Antibody variants against a UPF0033 domain-containing protein

The binder covers a surface of the target made of several strands, the adjoining loops and part of a helix, where acidic and basic side chains lie among nonpolar ones. The target is a UPF0033 domain-containing protein from Bacillota, possibly a single domain of it, and the binder is an antibody Fv.

Target sequence: MAVVDLDTLGLTCPFPLIKVQKKMAELSAGDVLRVETDCISATENIPNWAQKMQYPCQVKKIGSGRWEITVTKK

Starting design: VH: QVQLQESGPGLVKPSETLSLTCTVSGFSISDLRLHWVRQAPGKGLEWLGVIYAGGKTHYNTPFTSRLTISVDTSKNQFSLKLSSVTAADTAVYYCARSVSSALGHWGQGTLVTVSS VL: EIVLTQSPDFQSVTPKEKVTITCRASQSVESALHWYQQKPDQSPKLLIKHADELQSGIPSRFSGSGSGTDFTLTINSLEAEDAATYYCQQSDFNPDTFGQGTKLEIK

All structures and outcomes here are computed predictions, with no binding measured. Residues are numbered sequentially along each chain, not by an antibody convention. Each trial is compared with the baseline, the best design up to that point.

1. Heavy-chain L32, in CDR-H1, has no steady contact with the target. What follows from changing L to S at position 32? Computed binding goes up sharply, and the variant becomes the baseline. The serine only grazes target D7, but its neighbors engage: heavy-chain D31 packs against target L6 and forms a backbone-to-backbone hydrogen bond with D7, while the backbone of heavy-chain S30 bonds to target K19. Heavy-chain S100 loses a backbone hydrogen bond to target E36. The smaller residue probably lets CDR-H1 settle against the target strand.

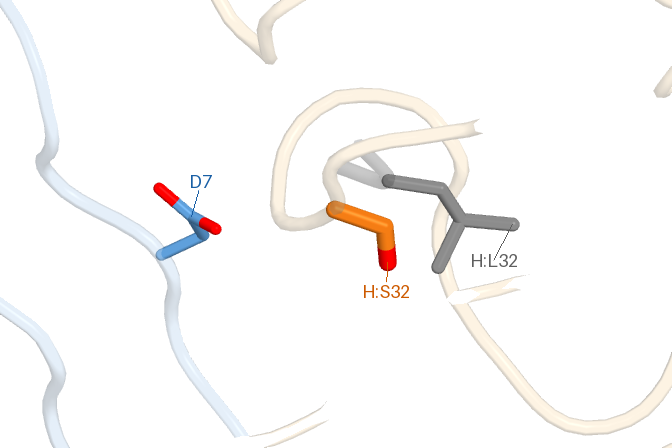
Heavy-chain L to S at position 32 beside target D7, with the old side chain gray, the new one orange and the target blue. Only one of the repeated predictions is pictured each time, with dashes for its possible hydrogen bonds; a bond that most other predictions lack is treated as absent in the text.

2. In CDR-H3, heavy-chain S100 hydrogen-bonds to target E68. How does S to W at position 100 fare? It ranks far lower and is dropped. Tryptophan bonds to target D5 and lies across D5, R34, V35, E36, I62 and E68, but the hydrogen bond to E68 disappears. So do the links from heavy-chain D31 to target D7 and from light-chain E30 to target K61, suggesting that the bulky ring displaces other loops.

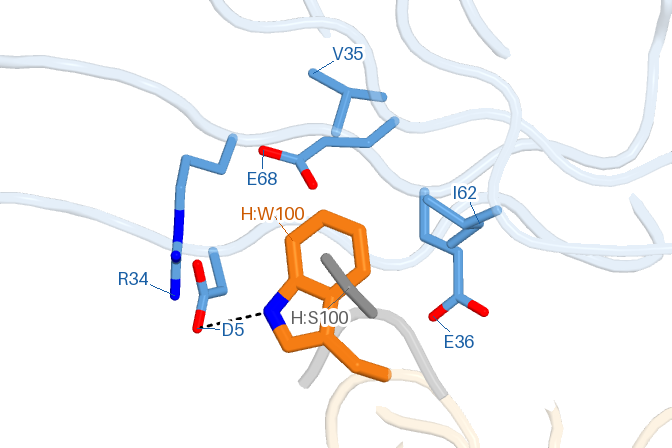
Heavy-chain S to W at position 100, with target D5, R34, V35, E36, I62 and E68.

3. Light-chain E53, in CDR-L2, forms a salt bridge with target K60. What does E to W at position 53 do? Predicted affinity is lower, so glutamate stays. The ring rests against K60 without pairing with its charge, and light-chain K49 loses its salt bridge to target E68. New hydrogen bonds elsewhere, to target E36 and I62, apparently do not compensate.

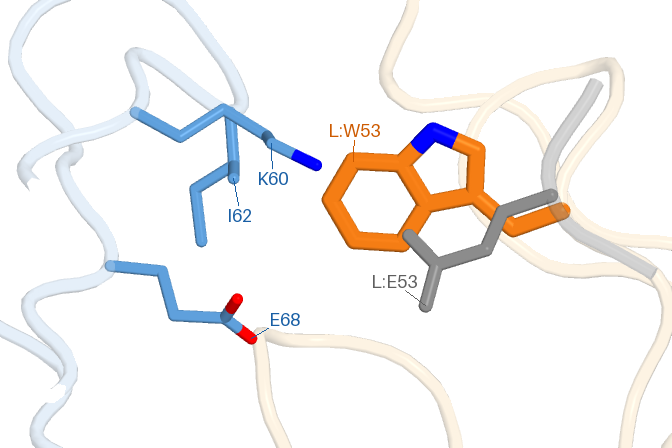
Light-chain E to W at position 53, with target K60, I62 and E68.

4. Light-chain S31, in CDR-L1, brushes target K61, I62 and G63, while light-chain D92, in CDR-L3, hydrogen-bonds to the side chain and backbone of target S64. What if S to M at position 31 accompanies D to Y at position 92? The result is a large predicted loss, and neither is kept. Methionine finds no steady partner. Tyrosine packs against target G63 and S64 and bonds through its backbone to S64 and R66, but light-chain E30 loses its bonds to target K61 and S64. Disruption of this polar network may be the cause, though neither substitution can be singled out.

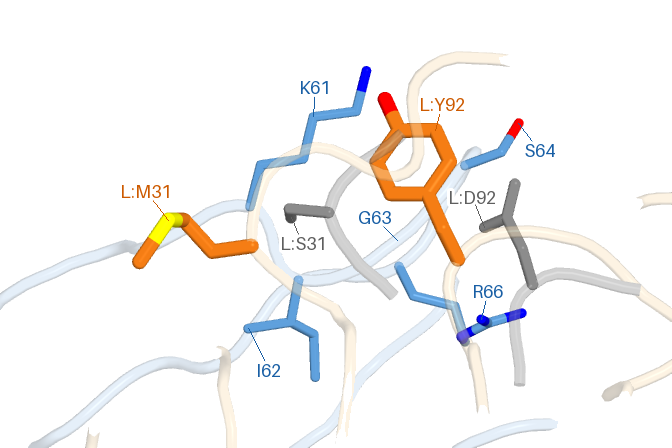
Light-chain S to M at position 31 and D to Y at position 92, with target K61 through S64 and R66.

5. Heavy-chain S100 bonds to target E68, and light-chain E53 pairs with target K60. How does heavy-chain S to T at position 100 combine with light-chain E to R at position 53? Computed binding goes down, leaving the baseline unchanged. Threonine touches target R34 and E68 without the hydrogen bond. Arginine takes over the E68 salt bridge from light-chain K49, but sits near the like charges of target R34 and K60. Either substitution could account for the decline.

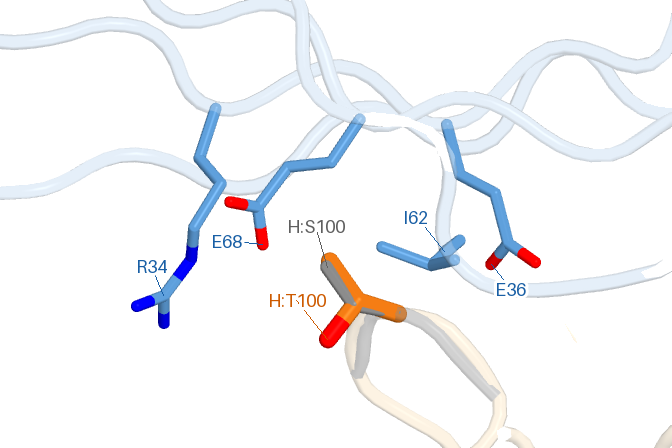
Heavy-chain S to T at position 100, with target R34, E36, I62 and E68.

6. Heavy-chain S28, in CDR-H1, has no consistent target partner. What comes of S to D at position 28? Predicted affinity is about the same, and serine is retained. Aspartate forms a salt bridge with K23 on the target helix. Such a pair at the rim may only just repay the cost of shedding water.

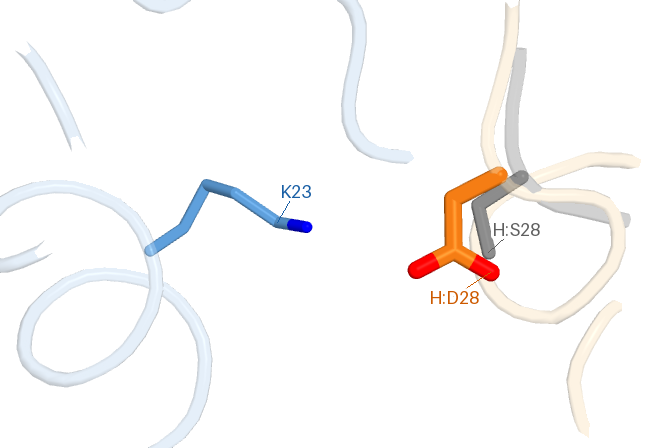
Heavy-chain S to D at position 28, with target K23.

7. Heavy-chain R33, in CDR-H1, lies against target D7 and L9 and forms salt bridges with D7 and E36, close to the like charge of target R66. What is the effect of R to Y at position 33? It is predicted to destabilize the complex greatly and is discarded. The variant cannot be placed reliably on the target, so its contacts are unknown. Tyrosine offers packing surface but presumably cannot replace the positive charge.

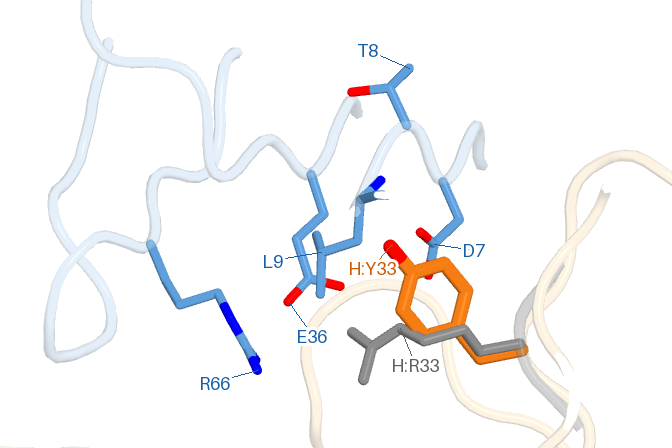
Heavy-chain R to Y at position 33, laid onto the baseline pose, with target D7, T8, L9, E36 and R66.

8. Heavy-chain R33 has both acidic target neighbors, D7 and E36, and a basic one, R66. What happens with R to D at position 33? Computed binding falls steeply, so arginine stays. No dependable binding geometry emerges. Any attraction to R66 is probably outweighed by placing a negative charge beside the target's carboxylates.

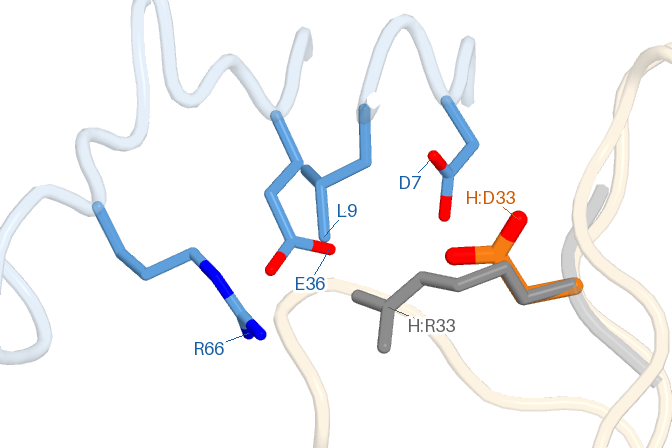
Heavy-chain R to D at position 33, laid onto the baseline pose, with target D7, L9, E36 and R66.

9. How does R to H at position 33 fare, at the same heavy-chain contact with target D7, L9 and E36? This variant ranks far lower and is set aside. Its placement is also uncertain. Histidine is shorter than arginine and mostly neutral at physiological pH, so it likely cannot bridge the acidic residues.

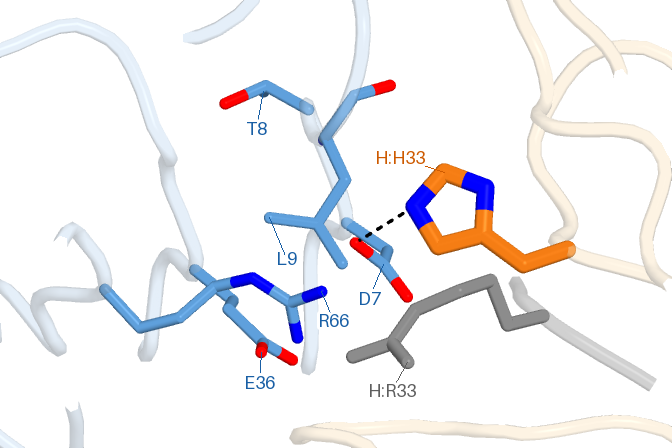
Heavy-chain R to H at position 33, with target D7, T8, L9, E36 and R66.

10. Heavy-chain V99, in CDR-H3, rests against target D5. What does V to N at position 99 bring? It brings a predicted loss, and valine is kept. Asparagine only skims target D5 and R34, although heavy-chain R97 gains a salt bridge to D5 and light-chain D92 meets target G63. Valine's close packing seems to be worth more than these additions.

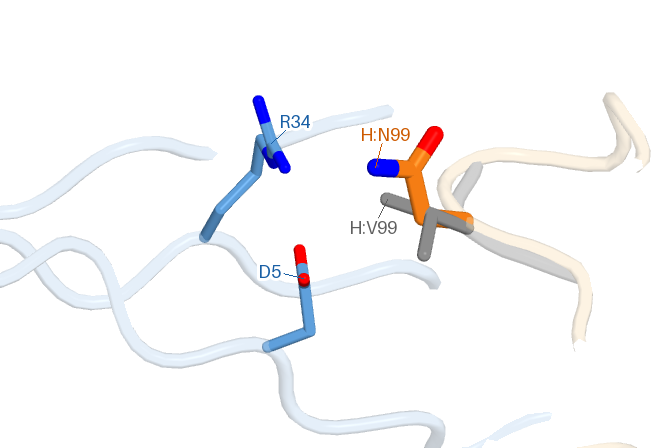
Heavy-chain V to N at position 99, with target D5 and R34.

11. Heavy-chain S100 offers its hydroxyl to target E68. Where does S to Y at position 100 leave the design? Predicted affinity is far lower, and the baseline stands. The modelled complex is too uncertain to show contacts. As with tryptophan, an aromatic ring may be too large for this site.

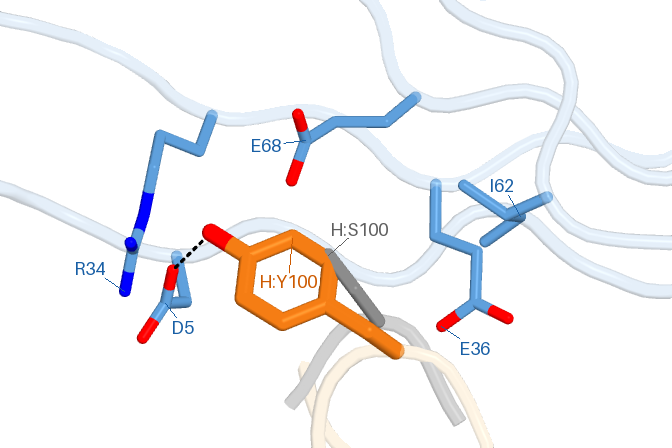
Heavy-chain S to Y at position 100, with target D5, R34, E36, I62 and E68.

12. Light-chain H50, in CDR-L2, sits against target I62. What results from H to V at position 50? Computed binding goes up, and valine joins the baseline. It also packs against I62, and light-chain E30 now meets target G63. A compact nonpolar side chain may suit isoleucine better, though the contacts change too little to settle the reason.

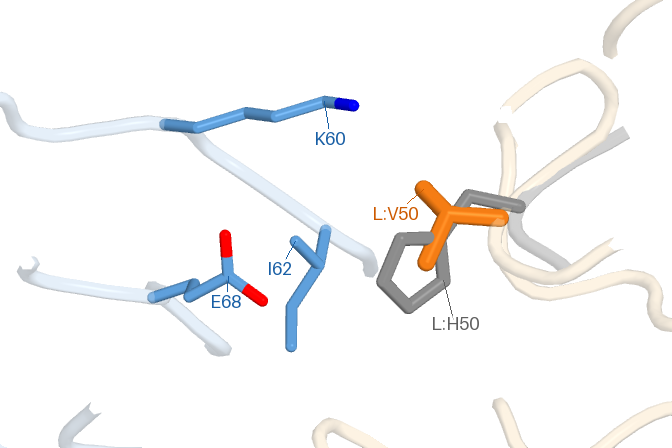
Light-chain H to V at position 50, with target K60, I62 and E68.

13. In this baseline, heavy-chain R33 still touches target L9 and pairs with D7 and E36. How does R to H at position 33 fare alongside light-chain V50? The predicted loss is large, and arginine remains. Once more the binder has no reliable placement, suggesting that the light-chain substitution cannot make up for the missing salt bridges.

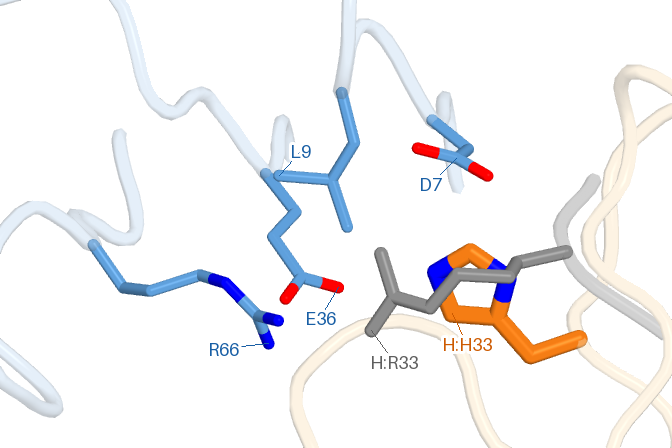
Heavy-chain R to H at position 33, with target D7, L9, E36 and R66.

14. In CDR-H2, heavy-chain A53 just reaches target D7, and heavy-chain G54 makes no lasting contact. What do A to V at position 53 and G to N at position 54 do together? They are predicted to stabilize the complex, and both are carried forward. Valine fits against target D7, T8 and L11, while asparagine hydrogen-bonds to the backbone of target G10. Fuller coverage of this target loop probably helps, but each substitution's share is unknown.

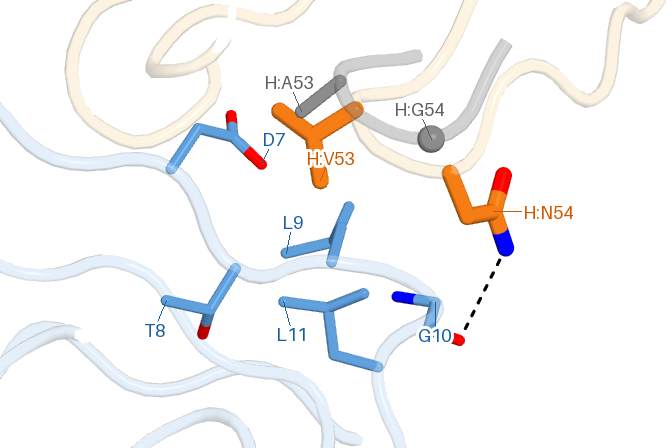
Heavy-chain A to V at position 53 and G to N at position 54, with target D7 through L11.

15. Heavy-chain S32, in CDR-H1, and S98, in CDR-H3, each lightly touch target D7. What follows from S to L at position 32 with S to E at position 98? The pair ranks far lower and is not adopted. No trustworthy structure shows its contacts. Leucine reverses the substitution from trial 1, and glutamate may repel D7, but this trial does not separate their effects.

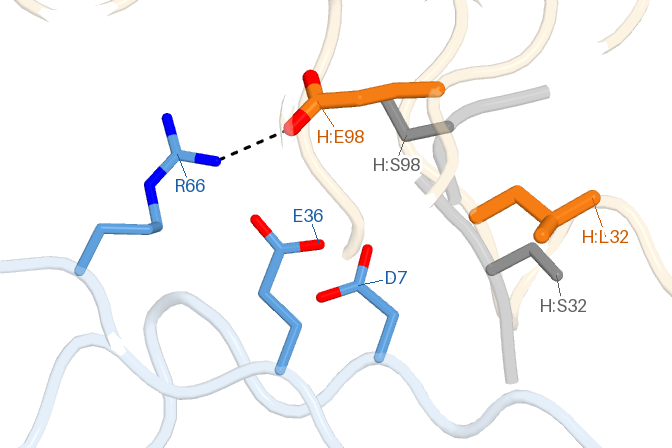
Heavy-chain S to L at position 32 and S to E at position 98, with target D7, E36 and R66.

The best design overall comes from trial 14 and ranks far higher than the start. It carries heavy-chain L to S at position 32, A to V at position 53 and G to N at position 54, plus light-chain H to V at position 50.

Final design: VH: QVQLQESGPGLVKPSETLSLTCTVSGFSISDSRLHWVRQAPGKGLEWLGVIYVNGKTHYNTPFTSRLTISVDTSKNQFSLKLSSVTAADTAVYYCARSVSSALGHWGQGTLVTVSS VL: EIVLTQSPDFQSVTPKEKVTITCRASQSVESALHWYQQKPDQSPKLLIKVADELQSGIPSRFSGSGSGTDFTLTINSLEAEDAATYYCQQSDFNPDTFGQGTKLEIK

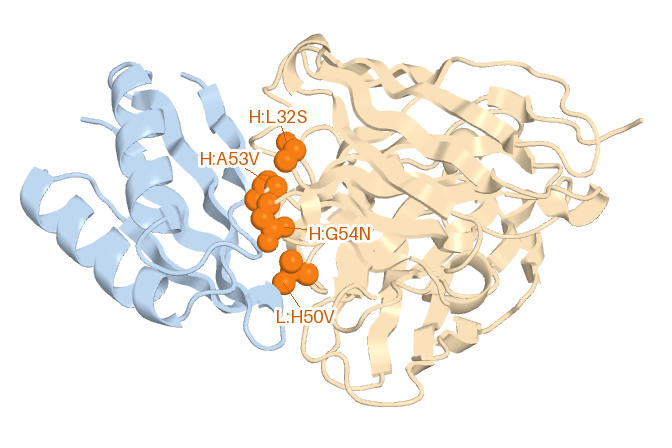
The final complex, with the target pale blue, the binder pale orange and side chains that differ from the start as orange spheres.

Against this target, the predictions favor a long, positive side chain at heavy-chain position 33, where arginine pairs with target D7 and E36. They favor small serines at heavy-chain position 32, apparently letting CDR-H1 meet the target strand, and at position 100, which bonds to target E68. Compact nonpolar valines suit heavy-chain position 99, against target D5, and light-chain position 50, against target I62. Heavy-chain V53 and N54 are favored as a pair along target D7 through L11.

The preferred designs also keep acidic light-chain E30, E53 and D92 facing target K61, K60 and S64, respectively, although only E53 is varied alone. The predictions argue against removing the positive charge at heavy-chain position 33, placing leucine at heavy-chain position 32 or an aromatic ring at heavy-chain position 100, and trading established salt bridges or hydrogen bonds for added bulk.